# Designing a nanobody against a Williamsia TY-Chap protein

The target is the TY-Chap C-terminal domain-containing protein from Williamsia, possibly a single domain of it: MASRRTGTPRTGTRGISDELEQLLTLSRAQIDRALTDDGARDGLIELSLDEDLELREAAAAALDRGDDEHARAYEQEASAWRHTARLLRGETGSDRSARSRTA

The starting nanobody, numbered sequentially along its chain: QVQLVESGGGLVQAGASLRLSCAASGSFGPHLIKAMGWYRQAPGKQRELVAAIERALGDTNYADSVKGRFTISRDRAKNMVYLQMNSLKPEDTAVYYCNFEWKFRGLGYESWGQGTQVTVSS

Modelled complex:
């Protein structure tokens, strides 16, 4: 039940929107929903963590096959999904106290 | 390199159905695909989006002119995408192109098929 927002984006939320777009993981529609709907945000956090796990498993399998090129590609994509999850949780940069908290 | 091959086009009467298929070949990791889609280009017109499906959640996007008549789907086990086209109209006549958006080493890429002709007569 931890709704921390009224569903209306703020300046800090728009900055996070730009960062999420640059990661090329979530679609624009998914980003918009995540920033205005706490239930959608929670679901997309879980999705991002699931994608990370699947990609890390795919990377391990690629290493077992000697396919270093795809193993690296899977790890880089997994990192993008972890970053997506961090941004959706409100974690940006190195200082959590600098993050915008919106109503 | 990734190569896409479309199939399923043809000449049909208005009201008929067709199913387009697109297969990806080459060394292509399915977890690296971001989205798959179908575009079309009629003579004298710009290429336009028909339908797209996002890999992670399966979210779909359709052109207004095809909503309710066309369905995009994918085979999760394969690098395949399909377009079921029902209630075809003469204005659906176009060359249909398959498109995959994918990522490799942090960079985004697109791959396009050669196109398949769909002709709908009255």
């Amino acid at each position: 039940m931890a709704s921390r927002r009224t569903g209306t984006p703020r300046t800090g939320t728009r900055g996070i929107s730009d960062e999420l777009e640059q990661l090329l993981t979530l679609s624009r529609a998914q980003i918009d929903r995540a920033l205005t709907d706490d239930g959608a945000r929670d679901g997309l956090i879980e999705l991002s963590l699931d994608e990370d796990l699947e990609l890390r498993e795919a990377a391990a399998a690629a290493l077992d096959r000697g396919d270093d090129e795809h193993a690296r590609a899977y790890e880089q994509e997994a990192s993008a999904w972890r970053h997506t999850a961090r941004l959706l949780r409100g974690e940006t940069g190195s200082d959590r106290s600098a993050r915008s908290r919106t109503a | 390199q990734v190569q896409l091959v479309e199939s399923g086009g043809g000449l049909v009467q208005a009201g008929a159905s067709l199913r387009l298929s697109c297969a990806a070949s080459g060394s292509f990791g399915p977890h690296l695909i971001k989205a798959m889609g179908w575009y079309r280009q009629a003579p004298g017109k710009q290429r336009e989006l028909v339908a797209a499906i996002e890999r992670a959640l399966g979210d779909t996007n359709y052109a207004d002119s095809v909503k309710g008549r066309f369905t995009i789907s994918r085979d999760r086990a394969k690098n395949m995408v399909y377009l079921q086209m029902n209630s075809l109209k003469p204005e659906d006549t176009a060359v249909y192109y398959c498109n995959f958006e994918w990522k490799f080493r942090g960079l985004g890429y697109e791959s396009w098929g050669q196109g398949t002709q769909v002709t709908v007569s009255s």

All structures and binding outcomes here are computed predictions, not measurements.

## 1. Leu32Tyr

The starting parent has no reliable pose, so its contacts are unknown. Does replacing Leu32 in CDR1 with a larger, aromatic tyrosine help?

The mutation is predicted to diminish binding. The pose remains uncertain, leaving no contacts to explain why.

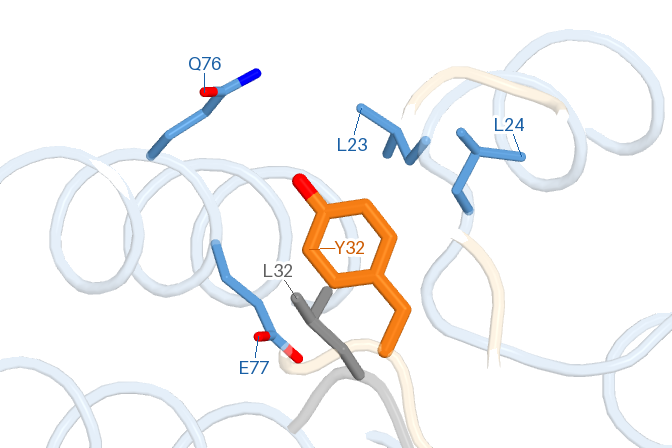
Leu32Tyr near target Leu23, Leu24, Gln76 and Glu77, with the parent laid onto the new pose, the old side chain gray, the new orange and target residues blue. Here and below, any dashes link polar atoms that lie close in one sampled model; the text follows the consensus of the predictions, so the two can differ.

## 2. Gly29Arg

What if Gly29, also in CDR1 and without known partners, becomes a long, positively charged arginine?

Affinity is expected to fall. Again, no dependable pose offers a reason.

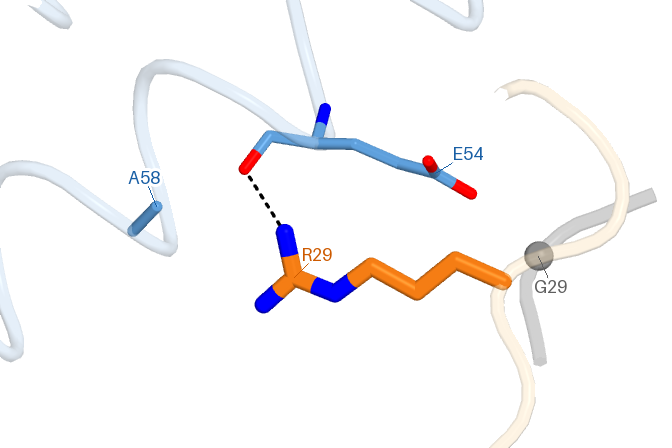
Gly29Arg near target Glu54 and Ala58, with the parent laid onto the new pose.

## 3. Lys103Arg

Lys103 in CDR3 has no assignable contacts either. Can arginine, which spreads the same charge more broadly, stand in?

The swap is predicted to diminish binding, for reasons the still uncertain pose cannot reveal.

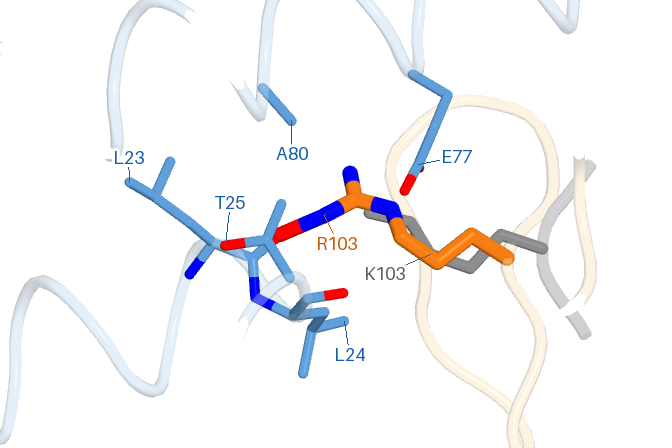
Lys103Arg near target Leu23, Leu24 and Glu77.

## 4. His31Gln and Arg105Leu

What happens when CDR1's His31 becomes glutamine and CDR3's Arg105 becomes leucine, both from unknown surroundings?

The pair is predicted to boost binding and becomes the parent. A credible pose appears, with Gln31 against target Glu54 and Leu55, and Leu105 against target Arg72 and Ala73. Removing a positive charge beside Arg72 may help, but this variant cannot separate the mutations.

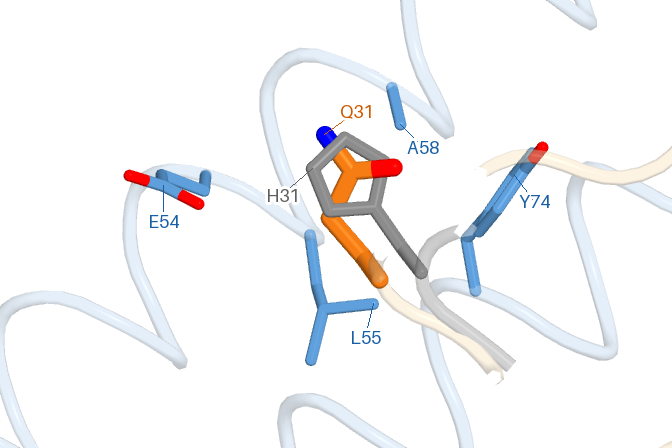
His31Gln near target Glu54, Leu55, Ala58 and Tyr74.

## 5. Leu32His

The binder's Leu32 now rests against target Tyr74 and Glu77. Could a polar histidine serve there?

It is expected to reduce affinity sharply. The pose becomes unreliable again, suggesting that leucine's nonpolar packing anchors CDR1.

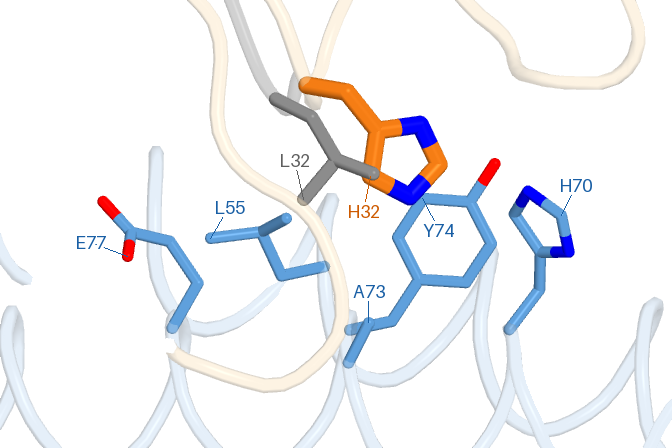
Leu32His near target Ala73, Tyr74 and Glu77, with the variant laid onto the parent's pose.

## 6. Phe28Leu and Ala56Pro

Phe28 in CDR1 grazes target His70 and Tyr74, while Ala56 in CDR2 meets target Leu47. How do leucine and proline fare in their places?

Together they are expected to enhance affinity, and both are kept. Leu28 has no lasting contact, Pro56 adds target Glu51, and binder Gln31 reaches target Tyr74. Meanwhile the binder loses Gly29's backbone hydrogen bond to Tyr74, Leu57's packing on Gln30 and framework Arg76's salt bridge to Glu51. This mixed exchange does not clearly explain the gain.

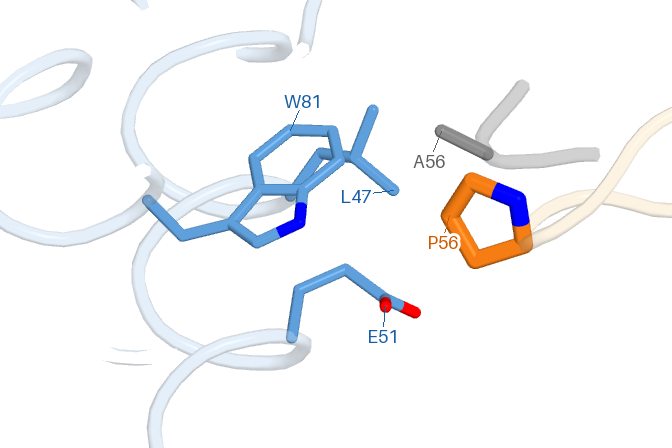
Ala56Pro near target Leu47, Glu51 and Trp81.

## 7. Gly29Tyr and Phe104Tyr

Gly29 only brushes target His70 and Tyr74, whereas Phe104 in CDR3 lies against target Glu69, His70 and Ala73. What does tyrosine do at both positions?

The variant is predicted to diminish binding. Yet Tyr29 packs against target Ala58 and Tyr74, and Tyr104 adds a hydrogen bond to Glu69's backbone. Binder Gln31 trades its Tyr74 contact for a hydrogen bond to target Glu54. New contacts need not mean a better fit, and either mutation could be responsible.

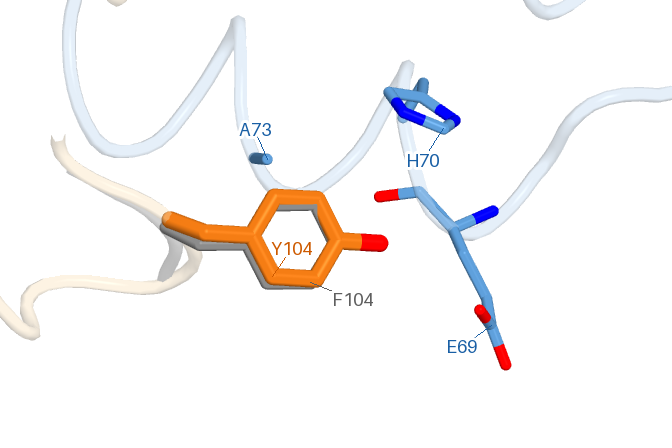
Phe104Tyr near target Glu69, His70 and Ala73.

## 8. Pro56Ala

Pro56 touches target Leu47 and Glu51. What follows from restoring alanine?

Predicted binding is essentially unchanged, so proline stays. Ala56 touches only Leu47, while salt bridges form from binder Asp59 to target Arg33 and from binder Arg76 to target Glu54. Either small residue seems acceptable, which points to Phe28Leu as the likelier source of variant 6's gain.

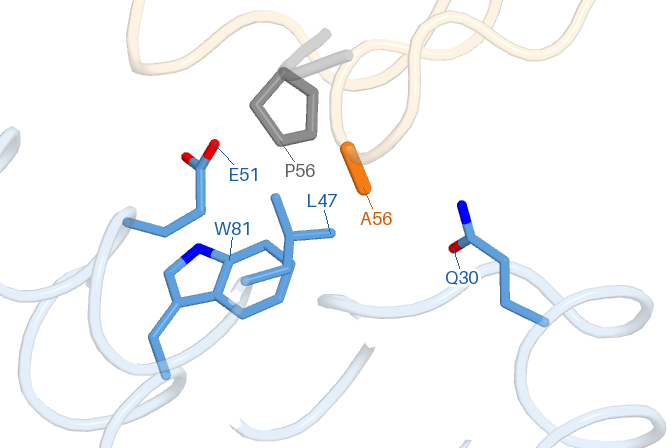
Pro56Ala near target Leu47, Glu51 and Trp81.

## 9. Leu57Ser

Leu57 in CDR2 also leans on target Leu47. Is a small, polar serine a fair exchange?

Serine is predicted to boost binding and joins the parent. It hydrogen-bonds to target Gln30, whose amide probably suits a hydroxyl better than a hydrocarbon.

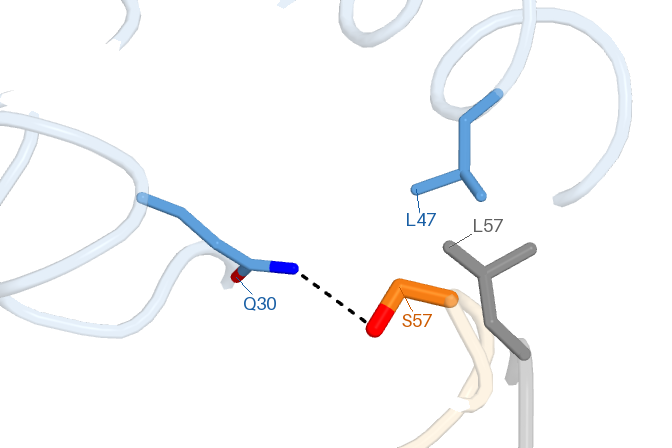
Leu57Ser near target Gln30 and Leu47.

## 10. Pro30Tyr and Leu107Val

Neither Pro30 in CDR1 nor Leu107 in CDR3 keeps a steady hold on the target. Can changing them to tyrosine and valine matter?

The pair is expected to enhance affinity and is carried forward. Tyr30 merely skims target Tyr74, and Val107 has no regular partner. Elsewhere, binder Gln31 meets target Ala58, and salt bridges link binder Lys34 to target Glu77 and binder Arg76 to target Glu54. The effect may be indirect, through loop shape, and neither mutation can be credited alone.

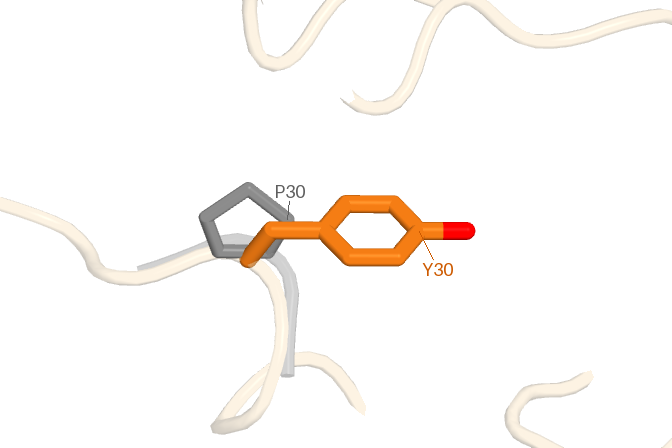
Pro30Tyr, with no target residue close enough to be drawn.

## 11. Ser27Tyr and Pro56Leu

The binder's Ser27 in CDR1 makes a backbone hydrogen bond to target His70, and Pro56 sits against target Leu47, Glu51 and Trp81. Is there room for tyrosine and leucine, respectively?

This combination is predicted to diminish binding greatly. Tyr27 hydrogen-bonds to target Arg65 and Tyr74 and packs against His70, while Leu56 keeps proline's partners. However, binder Gln31 loses target Glu54, Ala58 and Tyr74. Added bulk at either site may displace CDR1.

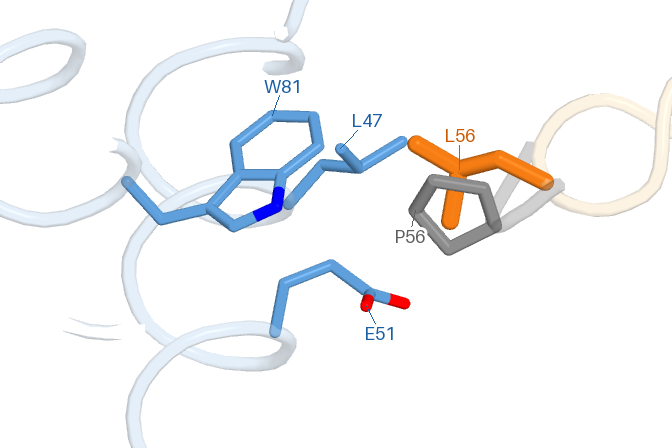
Pro56Leu near target Leu47, Glu51 and Trp81.

## 12. Leu105Arg

Leu105 covers target Arg72 and Ala73. What if the original arginine returns?

The reversal is expected to reduce affinity. Arg105 keeps those partners and reaches target Gln76, but binder Gln31 loses target Ala58. A positive charge beside Arg72 is plausibly unfavorable, suggesting that leucine contributed in variant 4.

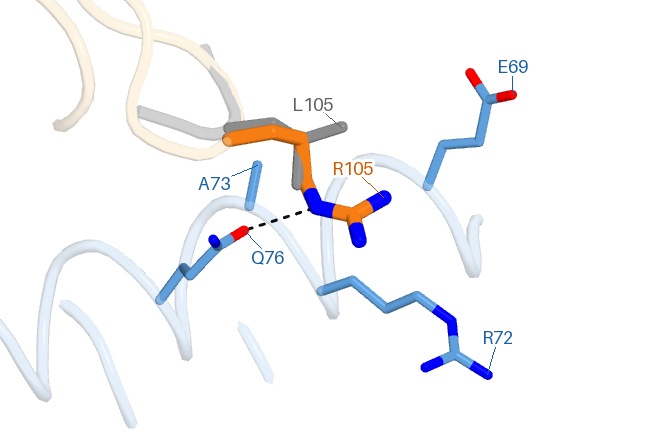
Leu105Arg near target Arg72, Ala73 and Gln76.

## 13. Phe104Tyr

Phe104 still lies on target Glu69, His70 and Ala73. What does adding a hydroxyl do by itself?

Alone, it is predicted to diminish binding. Tyr104 hydrogen-bonds to Glu69 and keeps Ala73, but no longer packs against Glu69 or His70. The bond probably fails to repay the cost of taking a hydroxyl out of water and repositioning the ring.

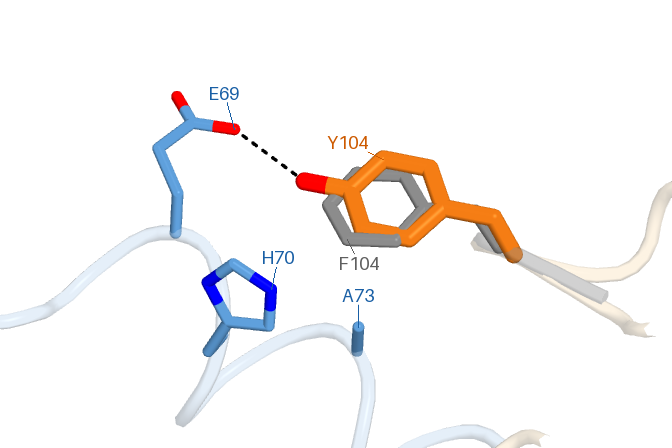
Phe104Tyr near target Glu69, His70 and Ala73.

## 14. Arg55Asn

Arg55 in CDR2 forms a salt bridge with target Glu51. How does a shorter, neutral asparagine compare?

Expected affinity stays about level, and arginine remains. Asn55 finds no stable partner, but binder Arg76 switches from target Glu54 to Glu51, perhaps compensating. Binder Leu32 also meets target Glu77, and Asp59 hydrogen-bonds to target Gln30.

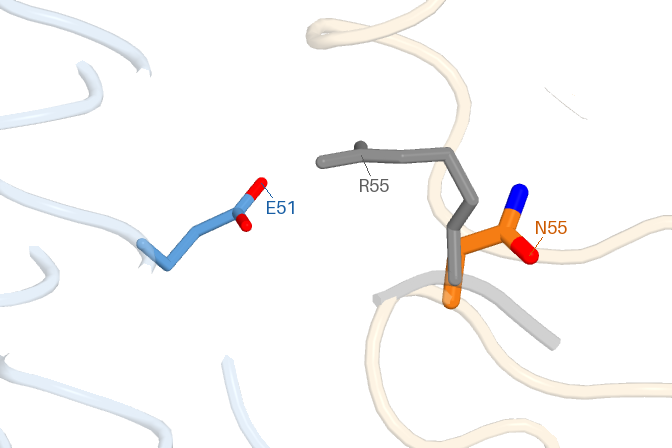
Arg55Asn near target Glu51.

## 15. Pro56Tyr

Can the site Pro56 occupies, against target Leu47, Glu51 and Trp81, take a tyrosine ring?

Tyrosine is expected to reduce affinity. It keeps Glu51 and Trp81 but loses Leu47. Binder Glu54 gains a hydrogen bond to target Gln30, while Lys34 loses its salt bridge to target Glu77. Since alanine and proline fare alike, the site probably prefers something compact.

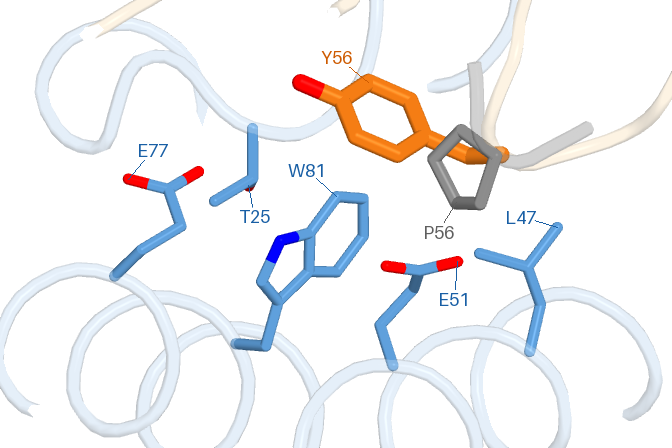
Pro56Tyr near target Leu47, Glu51 and Trp81.

## 16. Glu54Asp

The binder's Glu54 in CDR2 makes only glancing contact with target Ser27. What comes of shortening it by one carbon?

Aspartate is predicted to boost binding, giving a new parent. Asp54 and binder Asp59 both hydrogen-bond to target Gln30, and Lys34 settles against target Thr25, although Gln31 loses target Ala58. The shorter side chain likely positions its carboxylate better for Gln30's amide.

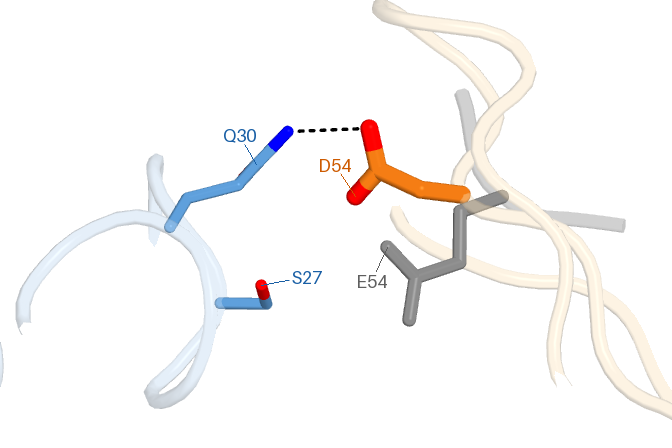
Glu54Asp near target Ser27 and Gln30.

## 17. Leu105Ile

Does the branching of Leu105 matter where it meets target Arg72 and Ala73?

Isoleucine leaves predicted binding much the same, and leucine is retained. Ile105 touches only Ala73, and binder Lys34 loses its packing and backbone hydrogen bond with target Thr25. Nonpolar character seems more important here than exact shape.

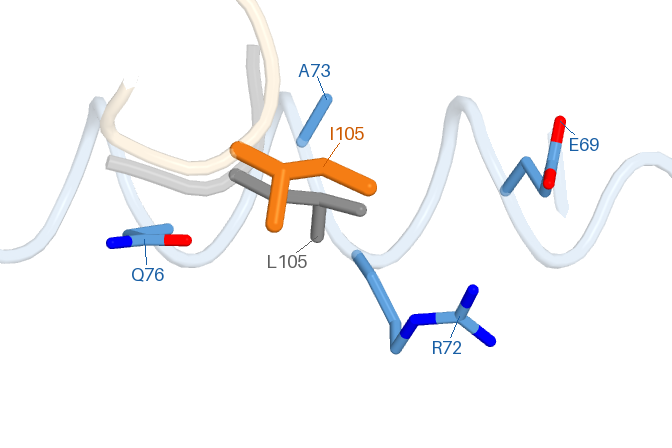
Leu105Ile near target Arg72 and Ala73.

## 18. Leu32Ile and Leu105Ile

Leu32 now packs against target Ala73 and Tyr74, and Leu105 against Arg72 and Ala73. What if both become isoleucine?

A large drop in affinity is expected. Ile32 keeps only Tyr74 and Ile105 only Ala73, while hydrogen bonds vanish from binder Lys34 to target Thr25 and from Asp59 to target Gln30. Because Leu105Ile alone is neutral, Leu32Ile is the likely cause; branching next to the backbone may fit this site poorly.

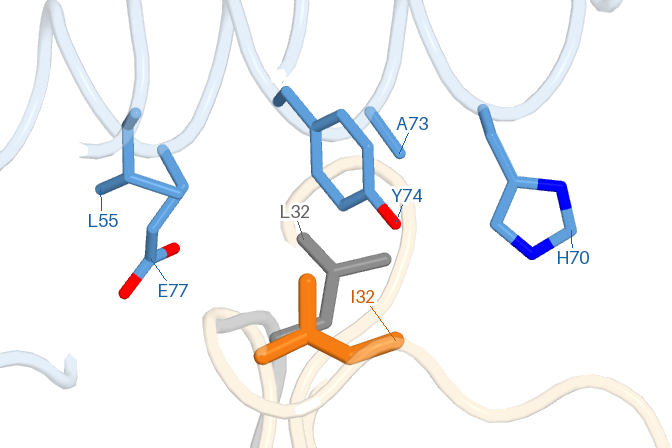
Leu32Ile near target Leu55, Ala73 and Tyr74.

## 19. Leu32Gly and Gly106Ser

Leu32 holds target Ala73 and Tyr74, while Gly106 in CDR3 hardly reaches target Gln76. What happens with glycine at 32 and serine at 106?

The variant is predicted to diminish binding severely. Gly32 has no persistent contact, and Ser106 only grazes target Leu24 and Gln76. The pose shifts, parting binder Lys34 from target Thr25 and breaking Asp59's bond to target Gln30. Losing leucine's packing fits the other results at 32, though serine may contribute.

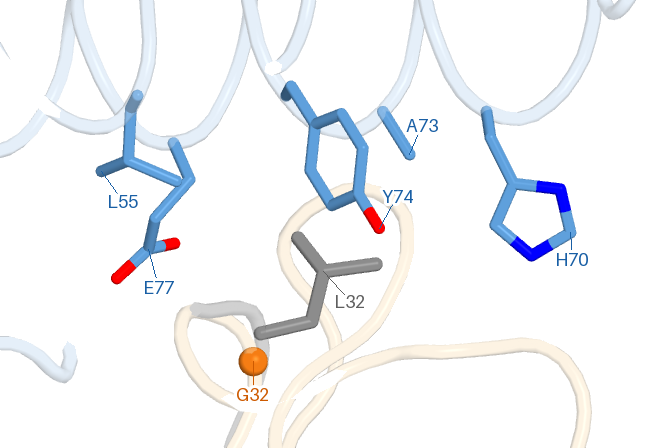
Leu32Gly near target Leu55, Ala73 and Tyr74.

## What this target wants

The best design is variant 16, with a confident modelled interface and far better predicted binding than the start. It carries Phe28Leu, Pro30Tyr, His31Gln, Glu54Asp, Ala56Pro, Leu57Ser, Arg105Leu and Leu107Val.

Its sequence is: QVQLVESGGGLVQAGASLRLSCAASGSLGYQLIKAMGWYRQAPGKQRELVAAIDRPSGDTNYADSVKGRFTISRDRAKNMVYLQMNSLKPEDTAVYYCNFEWKFLGVGYESWGQGTQVTVSS

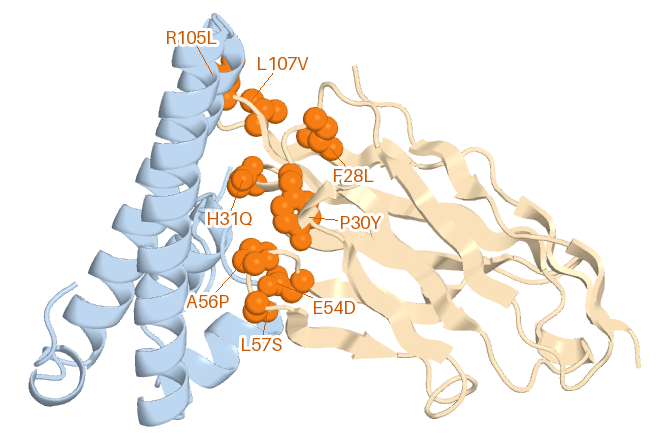
The whole final complex, with the target pale blue, the binder pale orange and side chains that differ from the start as orange spheres.

The predictions favor nonpolar packing along the target helix from Glu69 to Tyr74: leucine specifically at binder position 32, phenylalanine at 104, and leucine or isoleucine at 105. Nearby, binder Gln31 rests on target Leu55, and binder Ser27's backbone bonds to target His70.

In CDR2 they favor a compact residue at 56, where proline meets target Leu47, Glu51 and Trp81, and short polar side chains around target Gln30, supplied by Asp54, Ser57 and Asp59.

The modelled salt bridges join binder Lys103, Asp59, Arg76 and Arg55 to target Glu77, Arg33, Glu54 and Glu51, respectively, though Arg55 appears replaceable. Binder Lys103 and Lys34 also hydrogen-bond to the target backbone from Leu23 to Thr25.

The predictions argue against replacing Leu32, putting tyrosine at 56 or 104, or using arginine at 105 and, less certainly, at 29 or 103. They also disfavor adding bulk at 27 and 56 together, even when it brings new hydrogen bonds.